The surface this nanobody covered on its target, a (2Fe-2S) ferredoxin domain-containing protein from Bdellovibrionales, comprised a strand, nearby loops and part of a helix, with acidic side chains scattered among hydrophobic ones. Every structure and every verdict on binding below came from computation, not from experiment.

Target sequence: MKKEENPWSKGIVLVCTKCHKSISSKSLHEEGNAGENLKTFLKKSFKESGDLSKIRIVTSSCLDVCIDELQALSYASVDGKTETFTVHPEADREELMQMLRQKIKG

Starting nanobody sequence: QVQLQESGGGSVQAGGSLKLSCAASGRTDNIDPMGWFRQAPGQDREFVATIGRGGGTKYADSVKGRFTISRDNAKNTGYLQMNSLKPEDTAVYYCAAWRRLSEYSSIHIVYWGQGTQVTVSS

Backbone model:
């Protein structure tokens, strides 16, 4: 077995696709899965800033966090620390980007 | 930045009762809600109950009418009263707390306790 280096230098974001079942359609403006849409937004934003070598955005199944109206995601840093957040998948996008940009500085 | 410590787990016969506690320490400002999850061997962690700072509660269907969640905001402590316990309630019970990223943010950081074992024998 050979240990390979990660293709991202800072961390990975896992966006849950199962939270969509718990989010009211009244609070969403985009069609489709809220988690998939959030992943697409984040990936596009980091691509535009040239940060895809630092951070990877993927979707995942259940993250075992269930809270009404909110989208779960986790950030796993290369140093082994994992943090889990709940956000509104549309309204919190800019604040979430600011938080994630802080995590990948340096 | 938030540490959660569960207590009150143990072994009990079916039909019995246990009360779990979860004490939060560290940066305990803006914790809302608090909750409990459980994980049986070989199963995914499942939702049990949540309680908001204002007292609003939610329960999994499998525990409604048997479990009661409460909290003491001054002590930053949550409680889960478990009555009419069944063997299928056997699991490690995890406390969870959601802390708002800042006073005006709707983004929450989720914190977990280390878990406390509950064993219900028939």
């Amino acid at each position: 077995m050979k240990k390979e280096e990660n293709p991202w230098s800072k961390g990975i974001v896992l966006v849950c696709t199962k939270c969509h079942k718990s989010i009211s359609s009244k609070s969403l403006h985009e069609e489709g899965n809220a988690g998939e849409n959030l992943k697409t937004f984040l990936k596009k934003s980091f691509k535009e800033s040239g940060d895809l070598s630092k951070i990877r955005i993927v979707t995942s199944s259940c993250l075992d966090v269930c809270i009404d109206e909110l989208q779960a995601l986790s950030y796993a840093s290369v140093d082994g620390k994992t943090e889990t957040f709940t956000v509104h998948p549309e309204a919190d996008r800019e604040e979430l980007m600011q938080m994630l940009r802080q995590k990948i500085k340096g | 930045q938030v540490q959660l410590q569960e207590s009150g787990g143990g072994s009990v016969q079916a039909g019995g009762s246990l009360k779990l506690s979860c004490a939060a320490s560290g940066r305990t400002d803006n914790i809302d809600p608090m909750g409990w999850f459980r994980q049986a061997p070989g199963q995914d962690r499942e939702f049990v109950a949540t309680i908001g700072r204002g007292g609003g509660t939610k329960y999994a269907d499998s525990v409604k009418g048997r479990f009661t969640i409460s909290r003491d905001n001054a002590k930053n402590t949550g409680y889960l009263q478990m009555n009419s316990l069944k063997p299928e309630d056997t699991a490690v019970y995890y406390c969870a707390a959601w802390r708002r990223l800042s006073e005006y943010s709707s983004i929450h950081i989720v914190y977990w306790g280390q878990g406390t074992q509950v064993t219900v024998s028939s």

Residues are numbered sequentially along each chain, not by an antibody numbering scheme, and all mutations were in the binder.

In the starting model, the binder's CDR3 ran along the target strand, forming backbone hydrogen bonds with T84 and T86, and reached target E95, L96 and M99 in the helix. The binder's framework, CDR1 and CDR2 met the target loop bearing D64, V65, I67 and D68. Each step mutated the best design so far and was compared with it.

## Step 1: H108V and V110M

With H108V and V110M, the predicted affinity for the target fell sharply. Both positions lay in CDR3, where the backbone of H108 had hydrogen-bonded to target T86 and that of V110 to target T84. V110 had also rested against target T84 and F85. The variant could not be placed reliably, so its contacts offered no explanation, and neither mutation could be blamed alone. The starting design was retained.

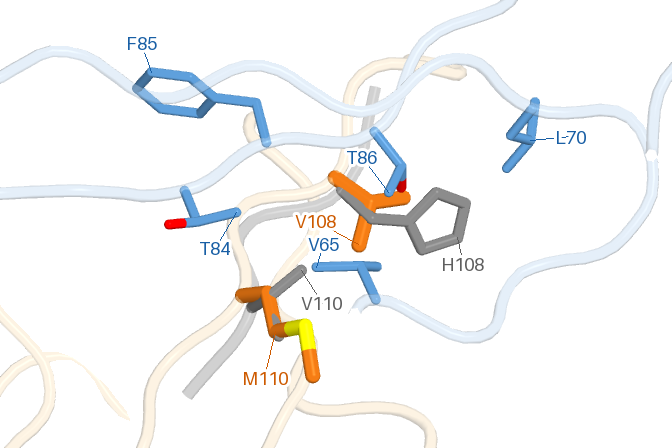
H108V and V110M near target T84, F85 and T86, with old side chains in gray, new ones in orange and target residues in blue. Throughout, dashed lines are the polar contacts of just the one model drawn; the text goes by what most predictions agree on, which may be fewer bonds.

## Step 2: H108Y and V110Y

When H108Y and V110Y were modeled, the complex was strongly destabilized. No dependable binding arrangement emerged. Tyrosine is much larger than valine and may have crowded the pairing with target T84 and T86, although the two mutations were not separated. Both were dropped.

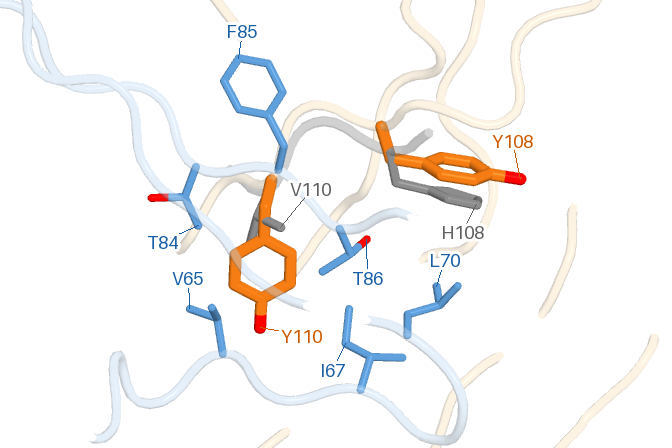
H108Y and V110Y beside target V65, T84, F85 and T86.

## Step 3: I107F

Variant I107F behaved in the prediction as a severely compromised binder. In CDR3, I107 had nestled between strand and helix, touching target F85, V87, D92, E95 and L96. With phenylalanine, the model found no convincing fit. Since the replacement was also hydrophobic, this site probably selected for size and shape as well. Isoleucine stayed.

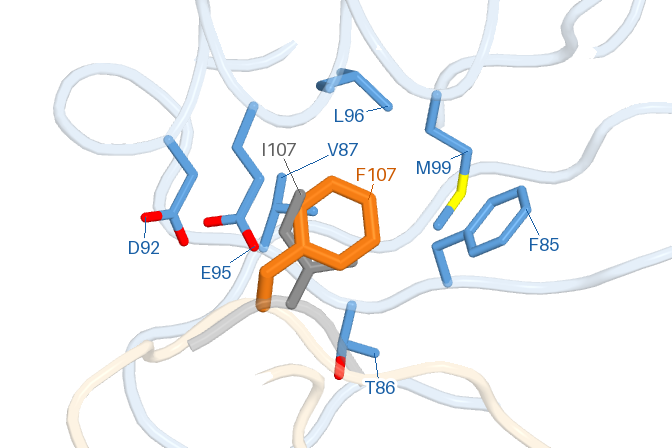
I107F among target F85, V87, D92, E95 and L96.

## Step 4: I107E and V110T

The model's output for I107E with V110T was greatly impaired binding. The binder's position became uncertain, leaving only chemistry to reason from. Glutamate would have brought a negative charge among hydrophobic residues and close to target D92 and E95, while threonine would have put a hydroxyl where valine had met target F85. Either could have been costly, and neither was kept.

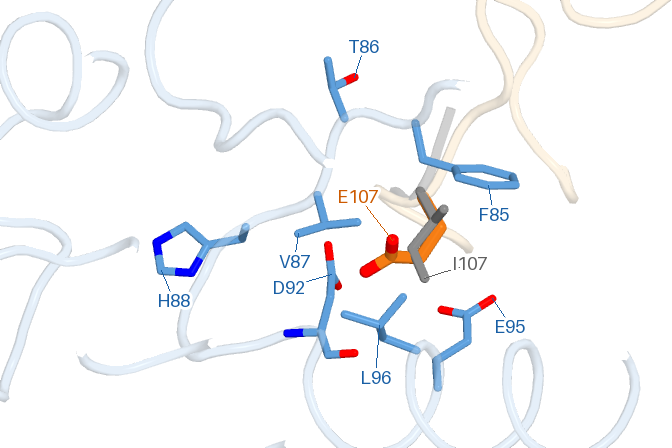
I107E, laid onto the earlier design's pose, near target F85, V87, D92, E95 and L96.

## Step 5: V110P

With V110P, the computed affinity dropped steeply. The nanobody no longer settled into a trustworthy pose. Proline lacks a backbone NH and restricts the chain's shape, so it plausibly disrupted the pairing that V110 had made with target T84. The starting design remained the best so far.

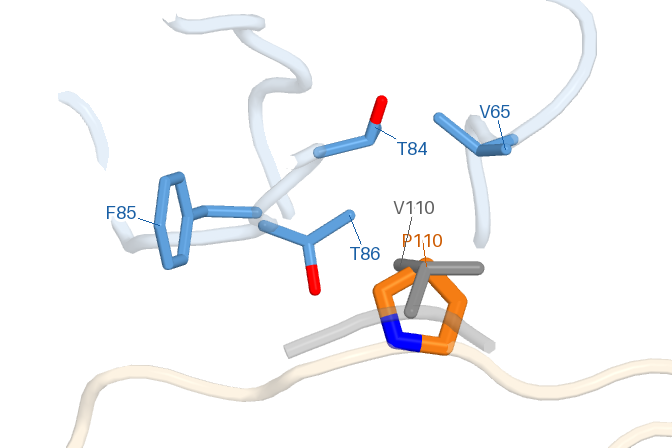
V110P next to target V65, T84, F85 and T86.

## Step 6: R99Q and I109R

When R99Q and I109R were modeled, the complex was stabilized. Of these CDR3 positions, 99 made no lasting contact with the target before or after. I109 had touched target F85, whereas R109 lay against both F85 and E83 and formed a salt bridge with E83. Arginine's long aliphatic stem and charged tip suit such an aromatic and acidic pair, though this step alone could not assign the credit.

Elsewhere, binder P33 lost touch with target I67, and binder K58 no longer packed against target D68. Both mutations were carried forward.

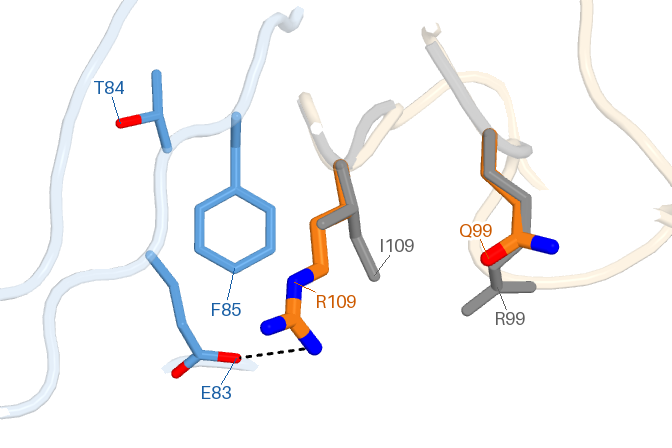
R99Q and I109R, shown with target E83, T84 and F85.

## Step 7: S105M and I107W

The variant carrying S105M and I107W was predicted to be a much poorer binder. It yielded no reliable complex. In CDR3, methionine removed the hydroxyl of S105, which had hydrogen-bonded to target E95. Tryptophan put a still larger ring where phenylalanine had already fared badly, which may have been enough to explain the loss. The pair was discarded.

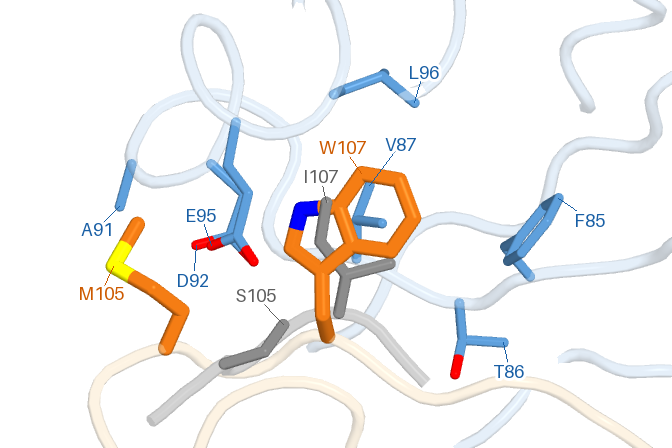
S105M and I107W near target F85, V87, D92, E95 and L96.

## Step 8: P33I

For P33I, the model indicated improved binding to the target. In the best design so far, P33 in CDR1 had no stable target contact, while I33 just grazed target I67. A hydrophobic side chain suits that neighbor, but so light a touch hardly explained the gain, and releasing proline's constraint on the backbone may also have mattered. P33I joined R99Q and I109R.

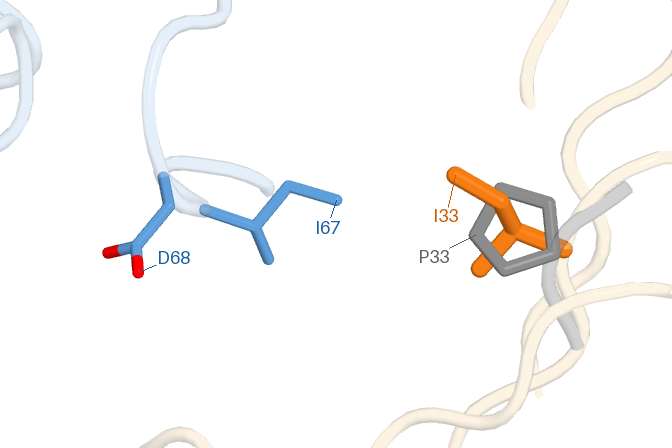
P33I beside target I67 and D68.

## Step 9: S106T

With S106T, the predicted affinity stayed about where it was. S106 in CDR3 had hydrogen-bonded to target D92 and made a backbone hydrogen bond with target E95. Threonine kept the first and lost the second. Preserving a small hydroxyl side chain for the aspartate appeared to be sufficient, but it brought no advantage, and serine was retained.

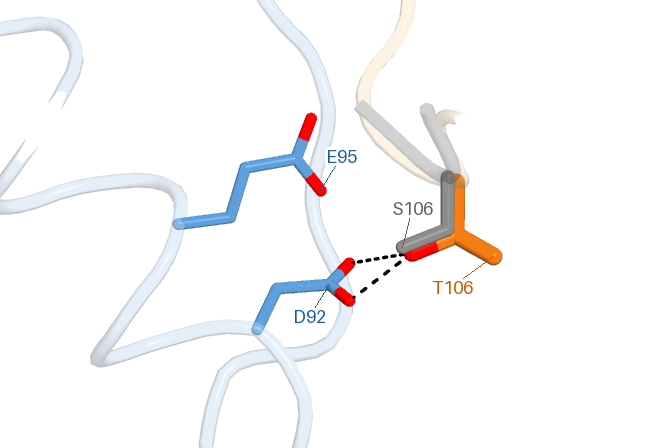
S106T facing target D92 and E95.

## Step 10: L101P and R109M

When L101P and R109M were modeled together, the complex was destabilized. L101 in CDR3 had leaned on target F85, and proline gave up that contact. M109 still lay against target E83 and F85 but, being uncharged, could not form the salt bridge. Either loss might have accounted for the result, and neither mutation was adopted.

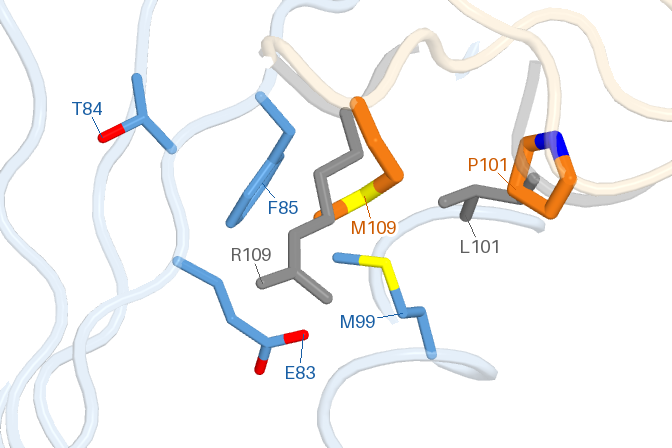
L101P and R109M with target E83, F85 and M99.

## Step 11: R109L

Variant R109L behaved as a weaker binder in the model. Leucine stayed against target F85 but lost both the packing and the salt bridge with target E83, and binder L101 also slipped off F85. As a single mutation, this showed that arginine was preferred over a plain hydrophobic residue here, most likely because it could engage the glutamate. R109 was kept.

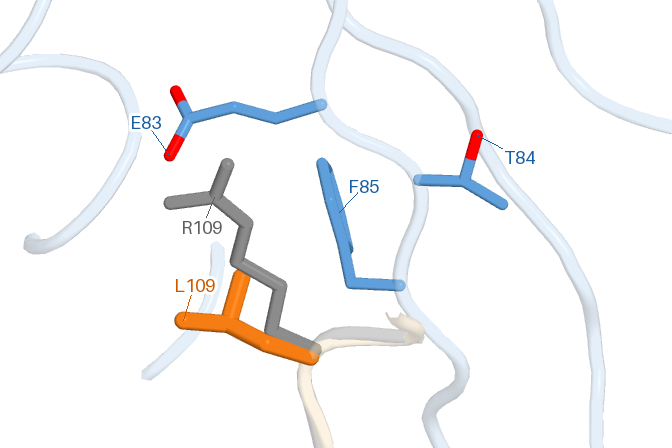
R109L next to target E83, T84 and F85.

## Step 12: L101F

The prediction for L101F was impaired binding. Phenylalanine kept leucine's contact with target F85 and also reached target M99, but binder R109 now sat close to target K103, another positive charge. That repulsion, or an awkward fit of the rigid ring, may have outweighed the added hydrophobic contact. Leucine remained.

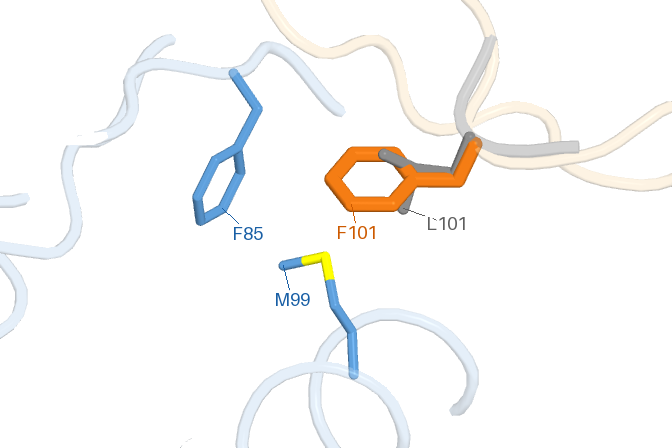
L101F against target F85 and M99.

## Step 13: S106F and R109V

With S106F and R109V, the expected affinity fell a long way. F106 kept the backbone hydrogen bond with target E95 but lost the bond to target D92, and binder I107 also drew away from D92. V109 touched target F85 and no longer engaged E83. Two acidic residues had thus lost their polar partners at once, a plausible reason for so large a decline. The variant was set aside.

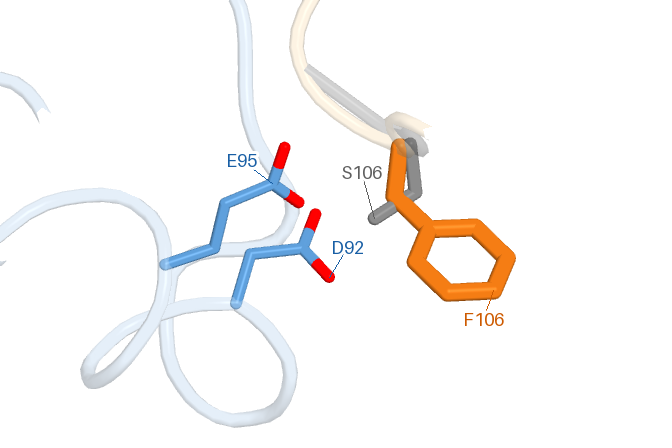
S106F near target D92 and E95.

## Step 14: V110R

When V110R was modeled, the complex became far less stable. V110 had fitted against target V65, T84 and F85. Arginine preserved the backbone pairing and packing with T84, and even added a hydrogen bond to it, but lost V65 and F85. Binder framework residue R45 also parted from target D64. The new polar bond apparently could not replace a compact hydrophobic fit, so valine stayed.

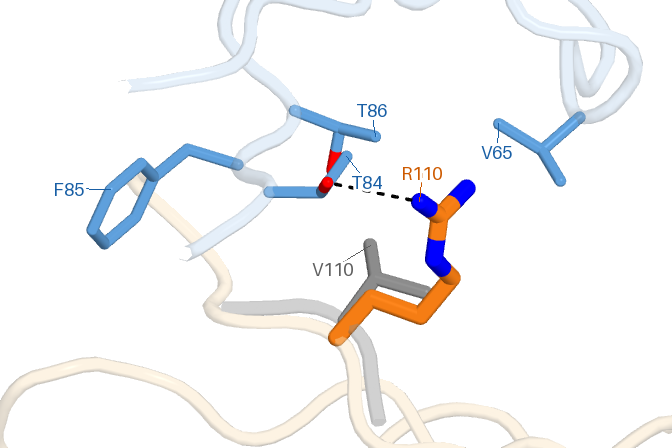
V110R among target V65, T84, F85 and T86.

## Step 15: S106H and H108I

The variant with S106H and H108I came out of the calculation as a far weaker binder. H106 touched target D92 without hydrogen-bonding to it, while the backbone bond with target E95 survived. I108 kept the backbone pairing with target T86.

Around them, binder F37 gained contact with target D64 and binder I107 with target M99, but I107 lost D92 and binder W98 lost T86. The missing hydrogen bond to D92 echoed S106F, although a contribution from H108I could not be excluded. Neither mutation was kept.

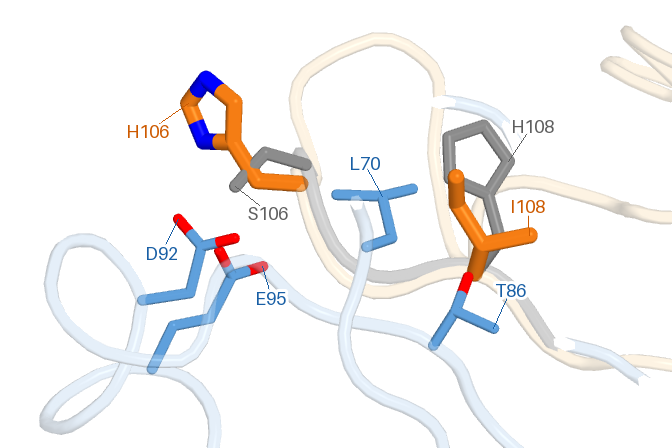
S106H and H108I with target L70, T86, D92 and E95.

## Step 16: W98F and H108L

For W98F with H108L, the model predicted improved binding. W98 in CDR3 had lain against target I67 and T86. The smaller phenylalanine kept both and added target V65, perhaps because it sat more comfortably on this hydrophobic stretch of loop. L108 made the same backbone bond with target T86 as histidine had, so its contacts revealed no benefit of its own. The mutations were not tested apart, and both were carried forward.

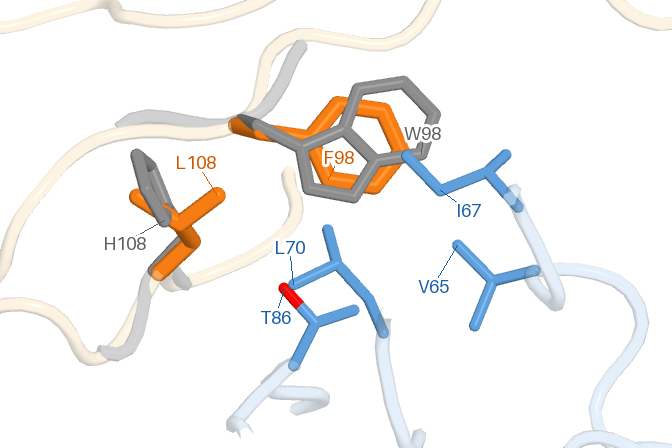
W98F and H108L near target V65, I67, L70 and T86.

## Step 17: G52Y and S106T

With G52Y and S106T, the computed affinity was essentially unchanged. Position 52 in CDR2 had no persistent target contact as either glycine or tyrosine. T106 again held target D92 while giving up the backbone bond with target E95. The added ring seemed to find nothing to bind, and the best design so far stood.

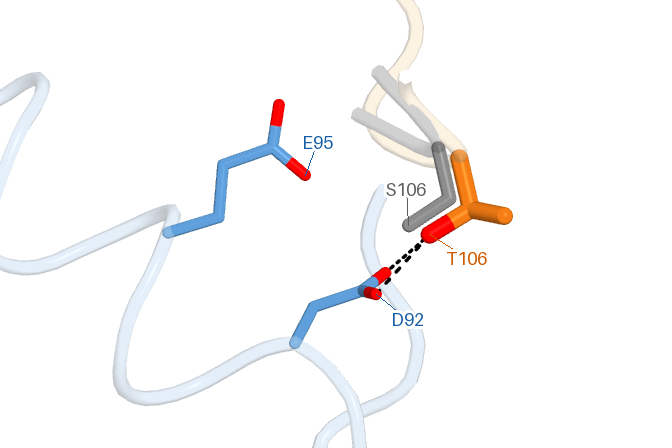
S106T beside target D92 and E95.

## Step 18: R53Y and S106T

When R53Y and S106T were modeled, the complex was largely unaffected. Neither arginine nor tyrosine at CDR2 position 53 engaged the target consistently, which probably explained why so different a side chain mattered so little. T106 once more kept the bond to target D92 but not the one with E95. These mutations were not adopted.

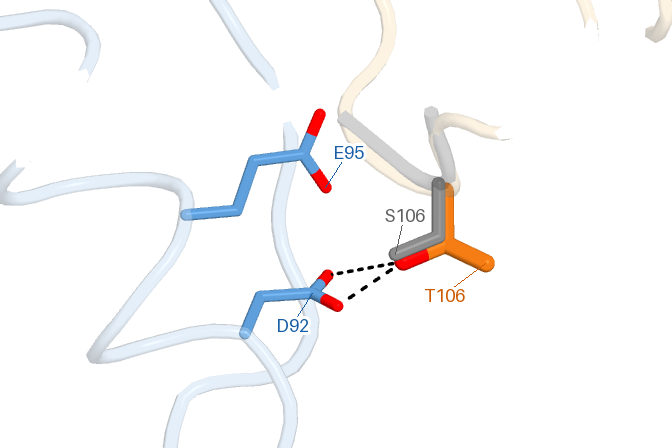
S106T with target D92 and E95.

## What the predictions favored

The best design overall came from step 16 and carried P33I, W98F, R99Q, H108L and I109R. It was predicted to bind far better than the starting nanobody, and its interface was modeled with confidence.

Final nanobody sequence: QVQLQESGGGSVQAGGSLKLSCAASGRTDNIDIMGWFRQAPGQDREFVATIGRGGGTKYADSVKGRFTISRDNAKNTGYLQMNSLKPEDTAVYYCAAFQRLSEYSSILRVYWGQGTQVTVSS

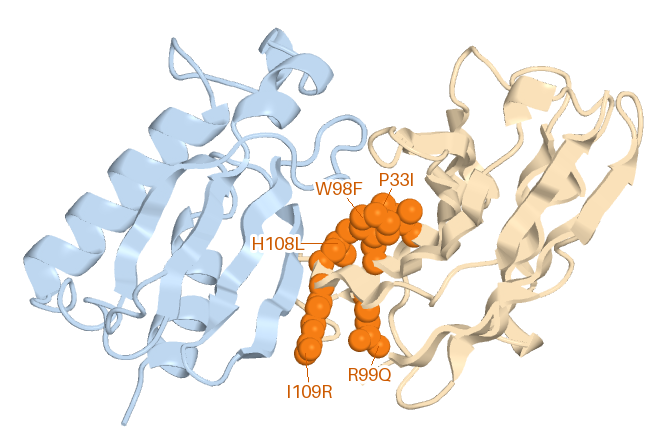
The whole final complex, with the target in pale blue, the binder in pale orange and the side chains that differ from the start as orange spheres.

The predictions favored a CDR3 whose backbone paired with target T84 and T86 through positions 110 and 108, anchored by compact, branched hydrophobic side chains. Binder I107 sat among target F85, V87, E95 and L96, and binder V110 against target V65, T84 and F85. Every variant altering either fared far worse, though many carried a second mutation. Leucine was preferred at binder position 101, next to target F85 and M99, and was accommodated at 108.

Around this core, the models favored polar partners for the target's acidic residues: arginine at 109 for E83, and serine or threonine at 106 for D92. Binder S105 with target E95 and binder K58 with target D68 were also present in the final complex, though neither was tested alone. On the target loop, hydrophobic binder residues were favored, with I33 against I67 and F98 against V65 and I67, alongside the unchanged framework residues F37, F47 and W112.

The predictions argued against aromatic rings or negative charge at 107, against proline, arginine or added bulk at 110, and against trading the hydroxyl at 106 or the charge at 109 for mere packing. Tyrosines at 52 and 53, which did not engage the target, brought no computed benefit.